An antibody binding this Arm DNA-binding domain-containing protein from Gammaproteobacteria faced a chemically mixed surface. The site lay mostly on strands and loops, where long, positively charged side chains stood among aromatic rings, amides and glycines. Covering such a surface means stripping water from polar groups, a cost that the new contacts have to repay.

The target sequence was: MAIKKKITNTSIKQLTIEDGRLNDTEISGFHARISPKGAIKYYFYYRLNGKQRNYLIGSVDSMTPAQARDLAKEKAGLVASGVDVQTQRAEERKAEGRR

The starting antibody Fv was: VH: EVQLVESGGGLVQPGGSLRLSCAASGFTISDSDMNWVRQAPGKGLEWVGEIYSKSYGSTTHYAESVKGRFTISRDDSKNSLYLQMNSLKTEDTAVYYCARILTLDDYLSGRGGKVDPWGQGTTVTVSS VL: DIVMTQTPLSLSVTPGQPASISCKSSQSLDPDDGVILLNWVLQKPGQSPQRLIYEFSKRDSGVPDRFSGSGSGTDFTLKISRVEAEDVGVYYCMQQVDGVTFGQGTKLEIK

Here is the predicted structure of the unmutated complex.
């Protein structure tokens, strides 16, 4: 079974490779995954226009659970208004690379 | 045990309509995304469309080849999936399967290794 | 739409010999999170389709380990290390990144 707890410093520290994934209880689709090498990253899973996306928010090495949750809330709001945030990020990166 | 049984296929003229049914047992159909897949005689598999689980709003999505002509619905009280086919064309002739196809969230949650059998299919023939 | 292209469309293999089936997608299937939504499906003669491989390389329960999947980006491969008579049928690759689309199928026969 997938673990469902509020994502905090404590629950992140308790996440094991055997657990694999930690689902946040506050933001639907917000979760953390642990790799076979022990790296933990934050994601926002969403569905939009018949597509499924697992949006990478960031690494536990670069942001706190609170920061990751705030970003997940922001992306959730954009998705609720019809913005495909994964496609938007890809388009922004292309525009920056052309500069 | 999970079982899916399609019915309602038959012979119909071009421009006609037909309604397919898929009876599900062994699971609650509204808890899952459900799909229709077809196979024309001697041809490969073609996705027709899907209906999302109730928790994702039961929204429907279709292949371009059937959009506007086919409608997927679900009756939770009968644990059944439906495909309403209108404005049928000869190229719609196929065996139609219903299937529970796992989602990205299933894979992310480690549930990807549990795959249900497809139904046996129901045959639709569109011919003059 | 993501187009899936299989090669070859037909294989005739002597029992005990290896087989390899290629599947190319019109767009990369590599997501940020490393979950590649590429499946392999087998339809045996007279039967409904059944999945063999999910997430490009993971075998479903009961699938023999002589079946293996690999690949990345747009290029994916299903290999059978030693073909057996029970392996006959049509093999399809299937993507789930944007809707669902299947390859054309590869018919595997025994010489």
């Amino acid at each position: 079974m997938a673990i469902k707890k509020k994502i905090t410093n404590t629950s992140i520290k308790q996440l094991t490779i055997e657990d694999g994934r930690l689902n946040d209880t506050e933001i639907s689709g917000f979760h953390a995954r642990i790799s076979p090498k022990g790296a933990i990253k934050y994601y926002f899973y969403y569905r939009l226009n018949g597509k499924q996306r697992n949006y990478l928010i960031g690494s536990v090495d670069s942001m706190t659970p609170a920061q990751a949750r705030d970003l997940a809330k922001e992306k959730a709001g954009l998705v609720a208004s019809g913005v495909d945030v994964q496609t938007q990020r890809a388009e922004e990166r292309k525009a920056e690379g052309r500069r | 045990e999970v079982q899916l049984v399609e019915s309602g296929g038959g012979l119909v003229q071009p421009g006609g309509s037909l309604r397919l049914s898929c009876a599900a047992s062994g699971f609650t159909i509204s808890d899952s995304d459900m799909n229709w897949v077809r196979q024309a005689p001697g041809k490969g598999l073609e996705w027709v469309g899907e209906i999302y689980s109730k928790s994702y709003g039961s929204t429907t999505h279709y292949a371009e080849s059937v959009k506007g002509r086919f409608t997927i619905s679900r009756d939770d009280s009968k644990n059944s999936l439906y495909l309403q086919m209108n404005s049928l064309k000869t190229e719609d002739t196929a065996v139609y399967y219903c299937a529970r196809i796992l989602t990205l969230d299933d894979y992310l949650s480690g549930r990807g290794g549990k795959v249900d059998p497809w139904g046996q299919g129901t045959t639709v023939t569109v011919s003059s | 739409d993501i187009v899936m292209t299989q090669t070859p469309l037909s294989l005739s293999v002597t029992p005990g010999q290896p087989a390899s089936i290629s599947c190319k997608s019109s767009q990369s299937l590599d997501p940020d999170d490393g979950v590649i939504l590429l499946n392999w499906v087998l339809q045996k003669p007279g039967q409904s389709p059944q999945r063999l491989i999910y997430e490009f390389s993971k075998r479903d329960s009961g699938v023999p380990d002589r079946f293996s999947g690999s690949g990345s980006g747009t290029d994916f491969t299903l290999k059978i290390s030693r073909v057996e008579a029970e392996d006959v049928g049509v093999y399809y690759c299937m993507q789930q990144v944007d809707g669902v689309t299947f390859g054309q199928g590869t018919k595997l026969e025994i010489k």

All structures and changes in binding came from computation, and none was measured. Numbering runs sequentially along each chain, without an antibody scheme. Binder residues carry the prefix VH or VL, and all others belong to the target.

## Design 1: VH 105 and VL 99

VH D105→W replaced a CDR-H3 aspartate that formed a salt bridge with R21 and lay against Y45. VL G99→L replaced a CDR-L3 glycine that grazed G50. The predicted verdict was stabilizing for binding, and this design became the current lead.

The binder shifted, with the tryptophan covering G29, H31 and Y45, and the leucine meeting G50 through packing and a backbone hydrogen bond. Broader packing probably outweighed the lost salt bridge, though neither mutation was tested alone.

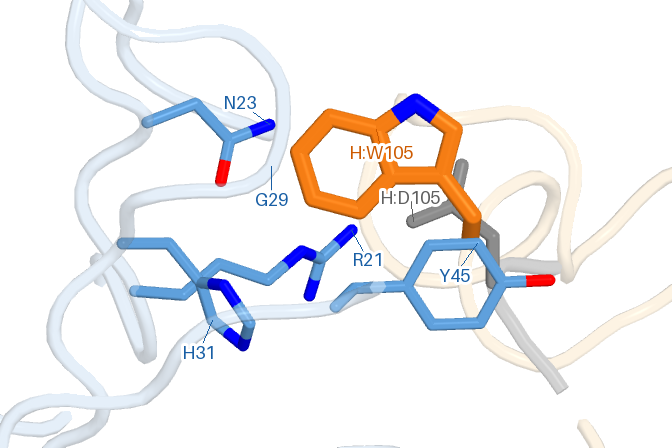
VH D105→W, with the old side chain gray, the new one orange, and target R21, N23, G29, H31 and Y45 blue. These views use one predicted model apiece and draw its polar contacts as dashes; some don't hold up in repeat predictions, and the text doesn't count them.

## Design 2: VH 105, VL 58 and VL 99

VH W105→K removed the ring covering G29, H31 and Y45. VL K58→Y removed a CDR-L2 positive charge near R33, and VL L99→H changed the residue against G50. The variant was predicted to be affinity-lowering and was set aside.

The tyrosine hydrogen-bonded to R33 and the histidine kept the G50 contacts, but the lysine reached only Y45. Lost ring packing was the likeliest cost.

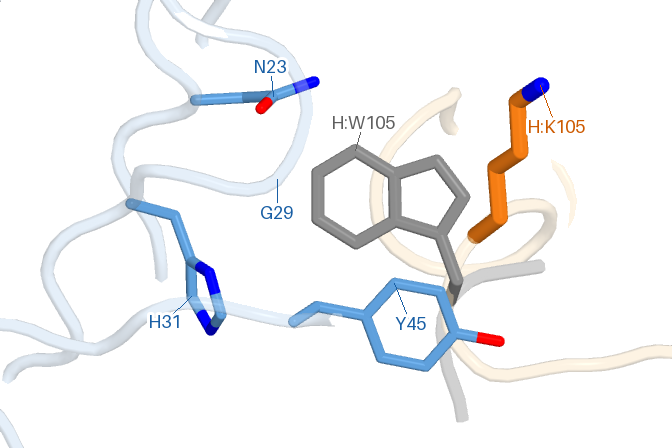
VH W105→K beside target N23, G29, H31 and Y45.

## Design 3: VH 107 and VL 31

VH Y107→F altered a CDR-H3 residue with a backbone hydrogen bond to R21, while VL P31→R replaced a CDR-L1 proline resting on Q86. The mutant's modelled binding was greatly diminished, so the current lead stood.

The arginine bonded to the backbone of Q52, and the phenylalanine only brushed R21. Losing proline's rigidity or adding positive charge near a basic surface may have hurt, but the mutations could not be separated.

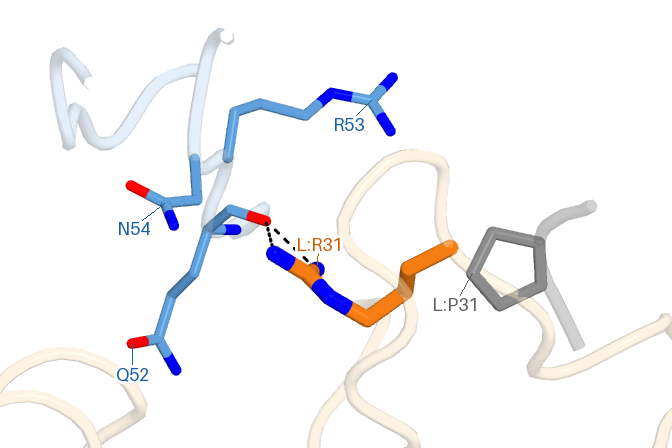
VL P31→R near target Q52, R53 and N54, with the old binder laid onto the new pose.

## Design 4: VL 55

VL E55→Q neutralized a CDR-L2 glutamate paired with R33. Introduced into the current lead, it had essentially no effect on predicted binding and was not kept.

The glutamine made no lasting target contact. The salt bridge was apparently dispensable, or offset by contacts gained elsewhere, such as VL D32 with R89.

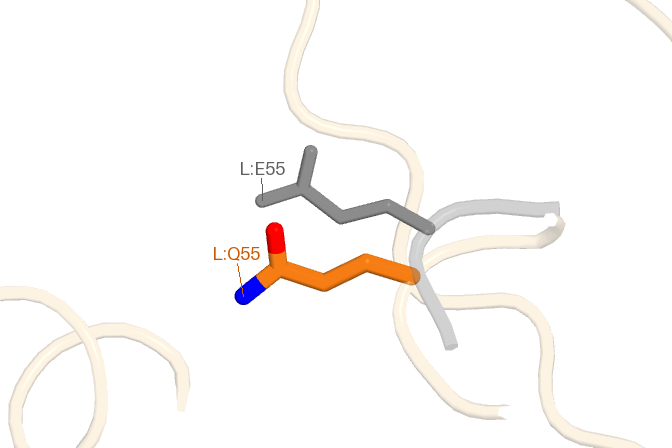
VL E55→Q, with the old binder laid onto the new pose and no target residue close enough to draw.

## Design 5: VH 105

VH W105→E put an acid in place of the ring over G29, H31 and Y45. The computed interaction lost strength against the current lead, and the tryptophan stayed.

The glutamate kept Y45 and paired with R47, but left G29 and H31. This single change suggested that covering the patch mattered more than complementary charge here.

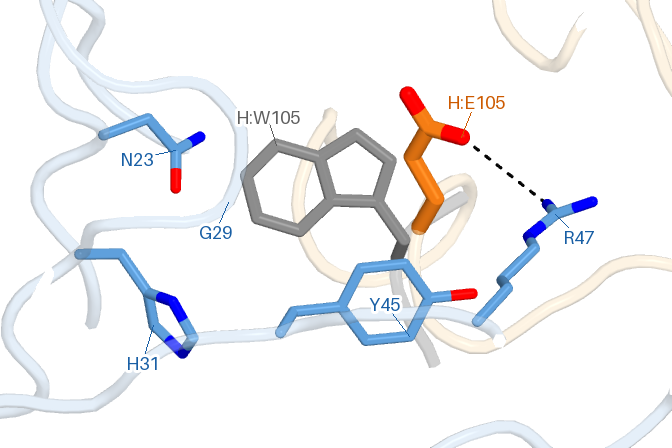
VH W105→E among target N23, G29, H31, Y45 and R47.

## Design 6: VH 33

VH D33→N changed the CDR-H1 aspartate that formed a salt bridge with R47. In its presence, predicted binding appeared sharply diminished, and the aspartate was retained.

The asparagine scarcely reached R47. Because the side chains are nearly the same size, the missing charge was the probable cause.

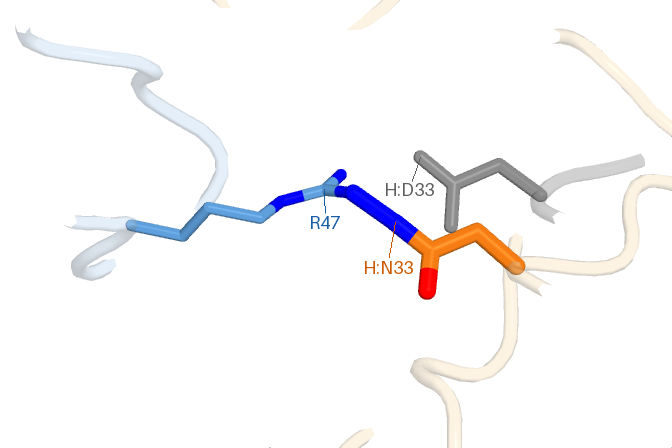
VH D33→N beside target R47.

## Design 7: VH 52, VH 56 and VL 96

VH Y52→E and VH Y56→F changed CDR-H2 tyrosines that leaned on R47, and VL Q96→K changed a CDR-L3 residue in slight contact with Q52. The computed verdict was stabilizing, and all three mutations entered the current lead.

The glutamate formed a salt bridge with R47, as did the unchanged VH E50. The phenylalanine spread across S28, G29, Y45 and R47. The lysine made a backbone hydrogen bond to Q52, although its charge sat near R47. Better charge pairing and wider ring packing plausibly outweighed that repulsion, but the credit belonged to the set.

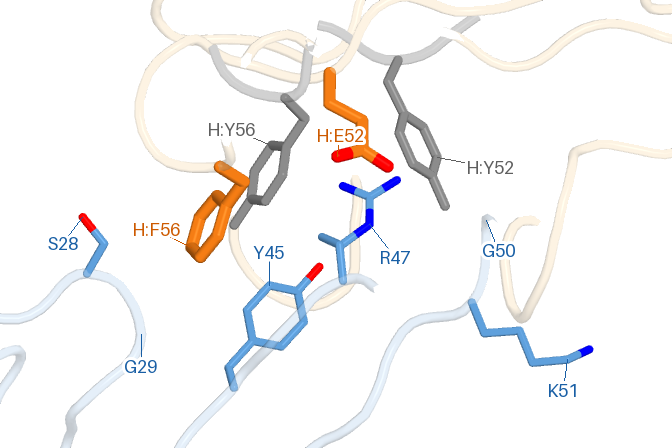
VH Y56→F and VH Y52→E with target S28, G29, Y45, R47, G50 and K51.

## Design 8: VH 50 and VH 55

In CDR-H2, VH E50→D shortened an acid paired with R47, and VH S55→H enlarged a residue grazing S28. The variant was predicted to be strongly affinity-lowering and was dropped.

The aspartate had no stable partner, the histidine still only grazed S28, and VH F56 left S28 and G29. The shorter acid may have fallen short of R47, or the histidine may have disturbed the loop.

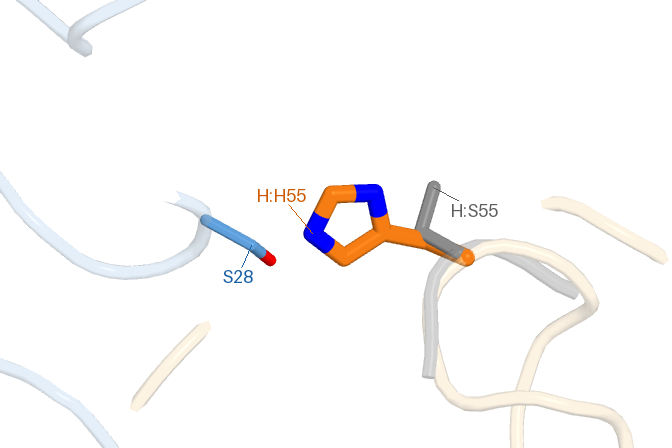
VH S55→H near target S28, with the old binder laid onto the new pose.

## Design 9: VH 103, VH 116 and VL 60

VH T103→S trimmed a CDR-H3 residue lightly touching Y45, R47 and Q52. VH D116→A in CDR-H3 and VL D60→A in CDR-L2 removed acids without lasting target contacts. The mutant's computed binding was diminished, leaving the current lead unchanged.

The serine hydrogen-bonded to R47, while VH E50 lost its salt bridge there. That may have been a poor exchange, although the alanines, still out of contact, could have acted indirectly.

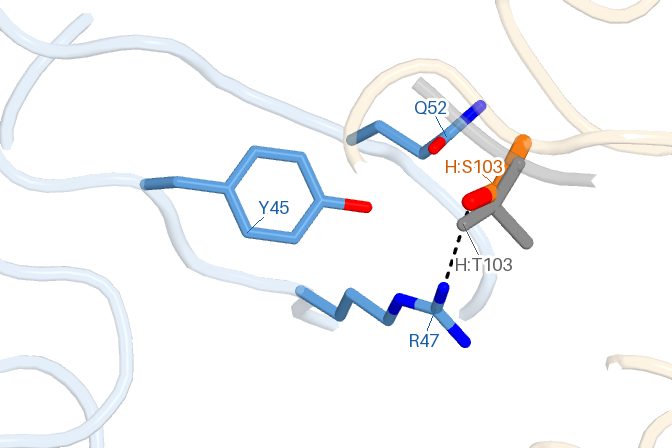
VH T103→S beside target Y45, R47 and Q52.

## Design 10: VH 55 and VH 105

VH S55→Q lengthened the residue brushing S28, and VH W105→V shrank the one now covering N23, G29, H31 and Y45. Introduced together, they severely impaired predicted binding and were discarded.

The binder moved, and the glutamine found no partner. The valine packed only against Y45, adding a backbone hydrogen bond to Q52. It was probably too small for the patch, though VH E50 and VH F56 also lost contacts.

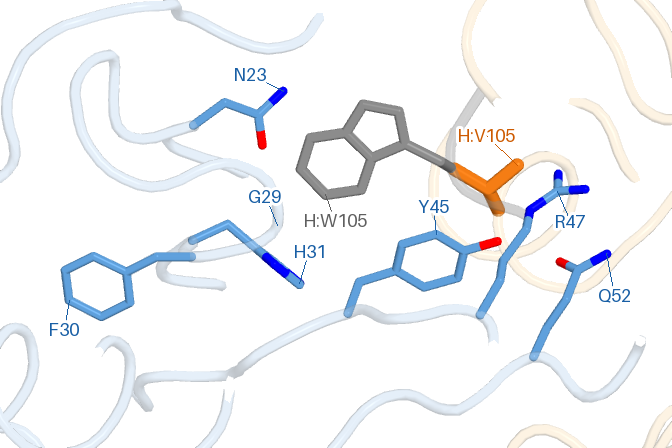
VH W105→V with target N23, G29, F30, H31, Y45, R47 and Q52.

## Design 11: VH 108

VH L108→F replaced a CDR-H3 leucine that lay against N54 and made a backbone hydrogen bond to R21. The modelled interaction gained strength, and this design became the current lead.

The phenylalanine packed against R21, H31 and N54. Its broad face probably suited their flat side-chain groups better than a branched leucine did.

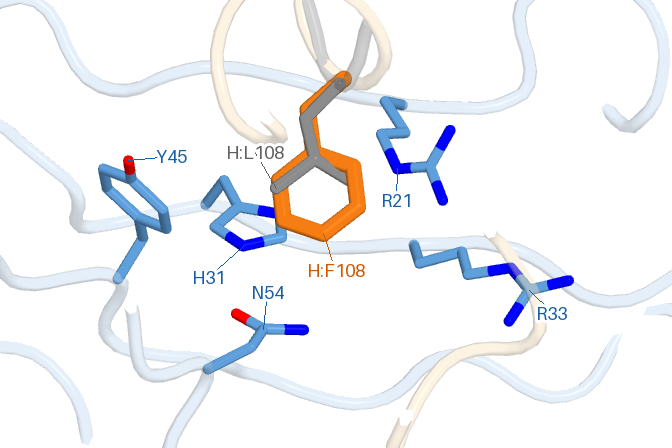
VH L108→F among target R21, H31, R33, Y45 and N54.

## Design 12: VH 56 and VH 103

VH F56→Y restored a hydroxyl to the ring on S28, G29, Y45 and R47. VH T103→W enlarged the residue skimming Y45, R47 and Q52. With both present, predicted binding appeared diminished, and neither was kept.

The tryptophan packed against R47 and Q52, but the tyrosine held only R47, and VH E50 lost its salt bridge. The hydroxyl may have been costly to bury, or the tryptophan may have crowded R47.

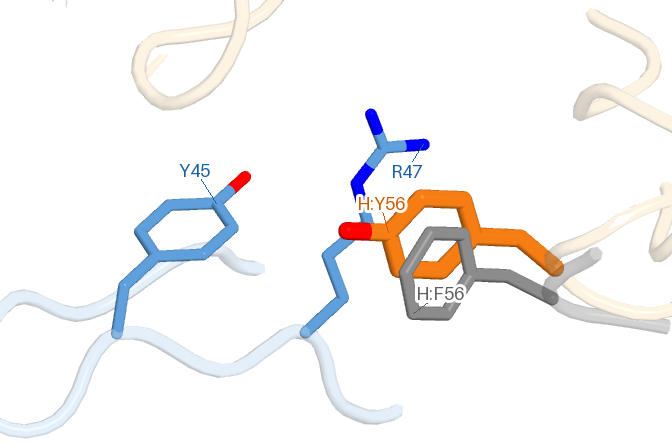
VH F56→Y near target Y45 and R47, with the old binder laid onto the new pose.

## Design 13: VH 56, VH 108 and VL 97

VH F56→D removed the ring on S28, G29, Y45 and R47. VH F108→Y added a hydroxyl to the ring on R21, H31 and N54, and VL V97→N changed a CDR-L3 residue grazing Q52. The predicted verdict was strongly destabilizing, so the current lead stood.

The aspartate paired with R47, the tyrosine kept its packing and hydrogen-bonded to R33 and N54, and the asparagine made a backbone hydrogen bond to Q52. These polar gains apparently could not replace the packing of VH F56.

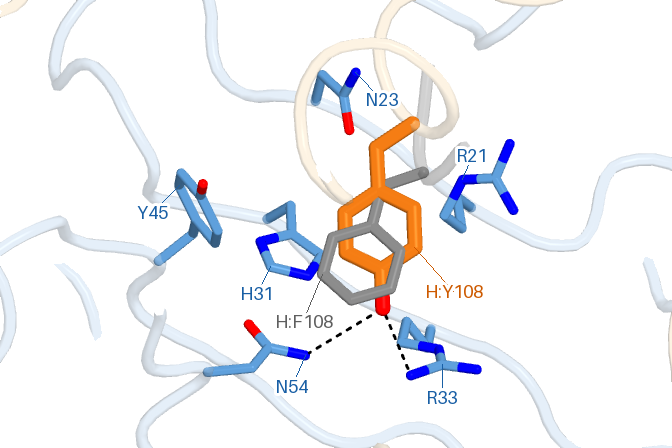
VH F108→Y with target R21, N23, H31, R33, Y45 and N54.

## Design 14: VL 33

VL D33→E lengthened a CDR-L1 acid in marginal contact with N54. The variant was predicted to be affinity-preserving and was not carried forward.

The glutamate formed salt bridges with R21 and R33, and both packed against and hydrogen-bonded to Y43. The contacts did not explain the unchanged outcome, though dehydrating and ordering a flexible acid may have cancelled their benefit.

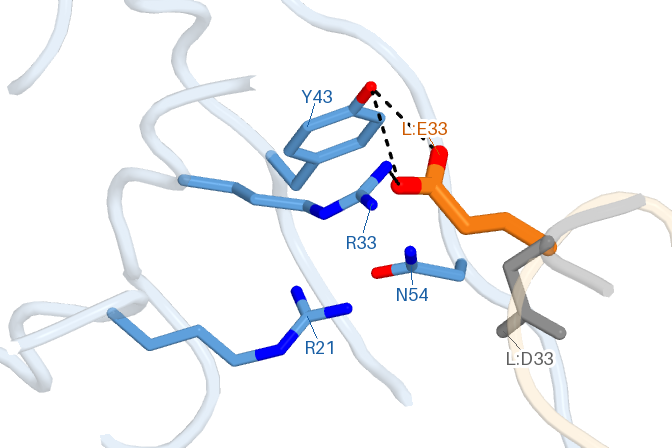
VL D33→E among target R21, R33, Y43 and N54.

## Design 15: VH 56 and VH 110

VH F56→M exchanged the ring on S28, G29, Y45 and R47 for a flexible chain. VH G110→I replaced a CDR-H3 glycine brushing M1 and A2. The mutant's modelled binding was greatly diminished, and it was set aside.

The methionine retained only S28 and Y45, and the isoleucine made no lasting contact. Reduced packing or strain from replacing a loop glycine could have been responsible.

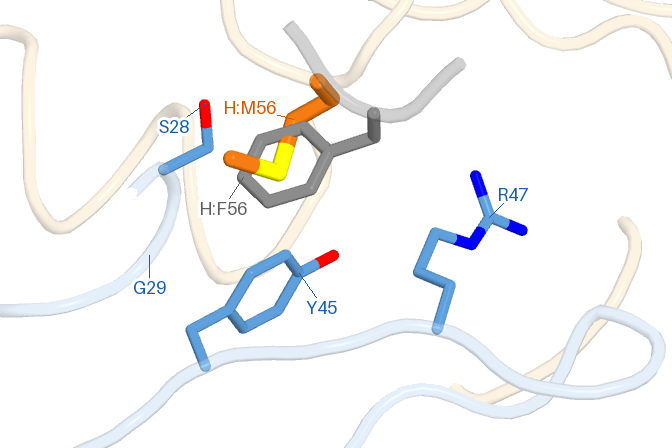
VH F56→M beside target S28, G29, Y45 and R47.

## Design 16: VH 108

VH F108→H substituted a smaller, polar ring for the one against R21, H31 and N54. Introduced alone, it severely impaired predicted binding, and the phenylalanine stayed.

The histidine merely skimmed A2 and R21. Aromatic character alone seemed insufficient, and the position probably needed a sizeable nonpolar surface.

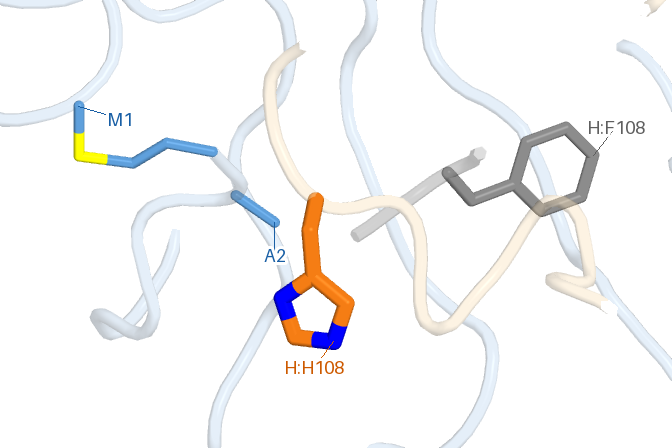
VH F108→H with target M1 and A2, the old binder laid onto the new pose.

## Design 17: VH 55, VH 105 and VL 97

VH S55→T altered a residue that now made a backbone hydrogen bond to S28. VH W105→D removed the ring over N23, G29, H31 and Y45, and VL V97→S changed the valine grazing Q52. The computed interaction lost much strength against the current lead, and none was kept.

The threonine lost S28, while the serine hydrogen-bonded to Q52 and R53. The aspartate recovered its original R21 salt bridge but packed only against Y45. Losing the tryptophan probably contributed, alongside the loss of the VH E50 salt bridge to R47.

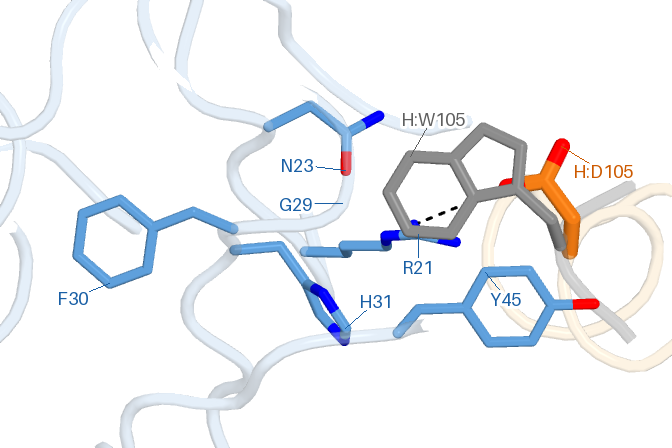
VH W105→D with target R21, N23, G29, F30, H31 and Y45.

## What the predictions favored

Design 11 was the best overall, with a confidently modelled interface and far better predicted binding than the start. It carried VH Y52→E, VH Y56→F, VH D105→W, VH L108→F, VL Q96→K and VL G99→L.

Its sequence was: VH: EVQLVESGGGLVQPGGSLRLSCAASGFTISDSDMNWVRQAPGKGLEWVGEIESKSFGSTTHYAESVKGRFTISRDDSKNSLYLQMNSLKTEDTAVYYCARILTLWDYFSGRGGKVDPWGQGTTVTVSS VL: DIVMTQTPLSLSVTPGQPASISCKSSQSLDPDDGVILLNWVLQKPGQSPQRLIYEFSKRDSGVPDRFSGSGSGTDFTLKISRVEAEDVGVYYCMQKVDLVTFGQGTKLEIK

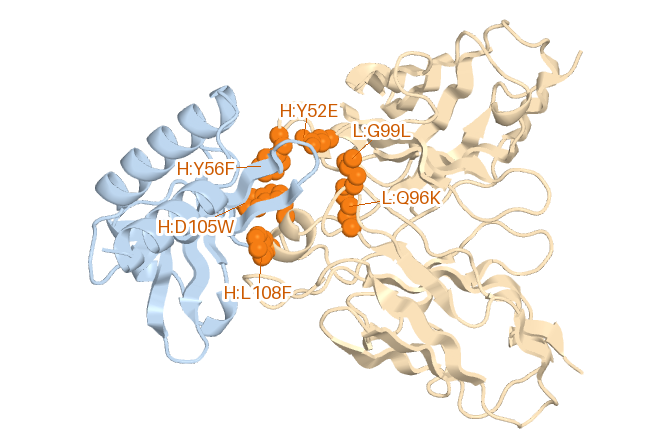
The final complex, with the target pale blue, the binder pale orange, and side chains that differ from the start as orange spheres.

The predictions favored acids around target R47, supplied by VH D33, VH E50 and VH E52, with the clearest evidence for VH D33. Beside them, they favored large, mostly nonpolar rings: tryptophan at VH 105 over N23, G29, H31 and Y45, and phenylalanine at VH 108 against R21, H31 and N54. Phenylalanine also seemed preferred at VH 56, across S28, G29, Y45 and R47, although that position was never changed alone. VL K96 and VL L99 supported the interface at Q52 and G50, but their separate contributions were unresolved.

The predictions disfavored neutralizing VH D33 or exchanging those rings for smaller or more polar side chains, even when a salt bridge resulted. Removing a salt bridge at VL 55 or adding others at VL 33 mattered little. In the models, this basic target was best served by negative charge concentrated at R47, with broad aromatic packing alongside.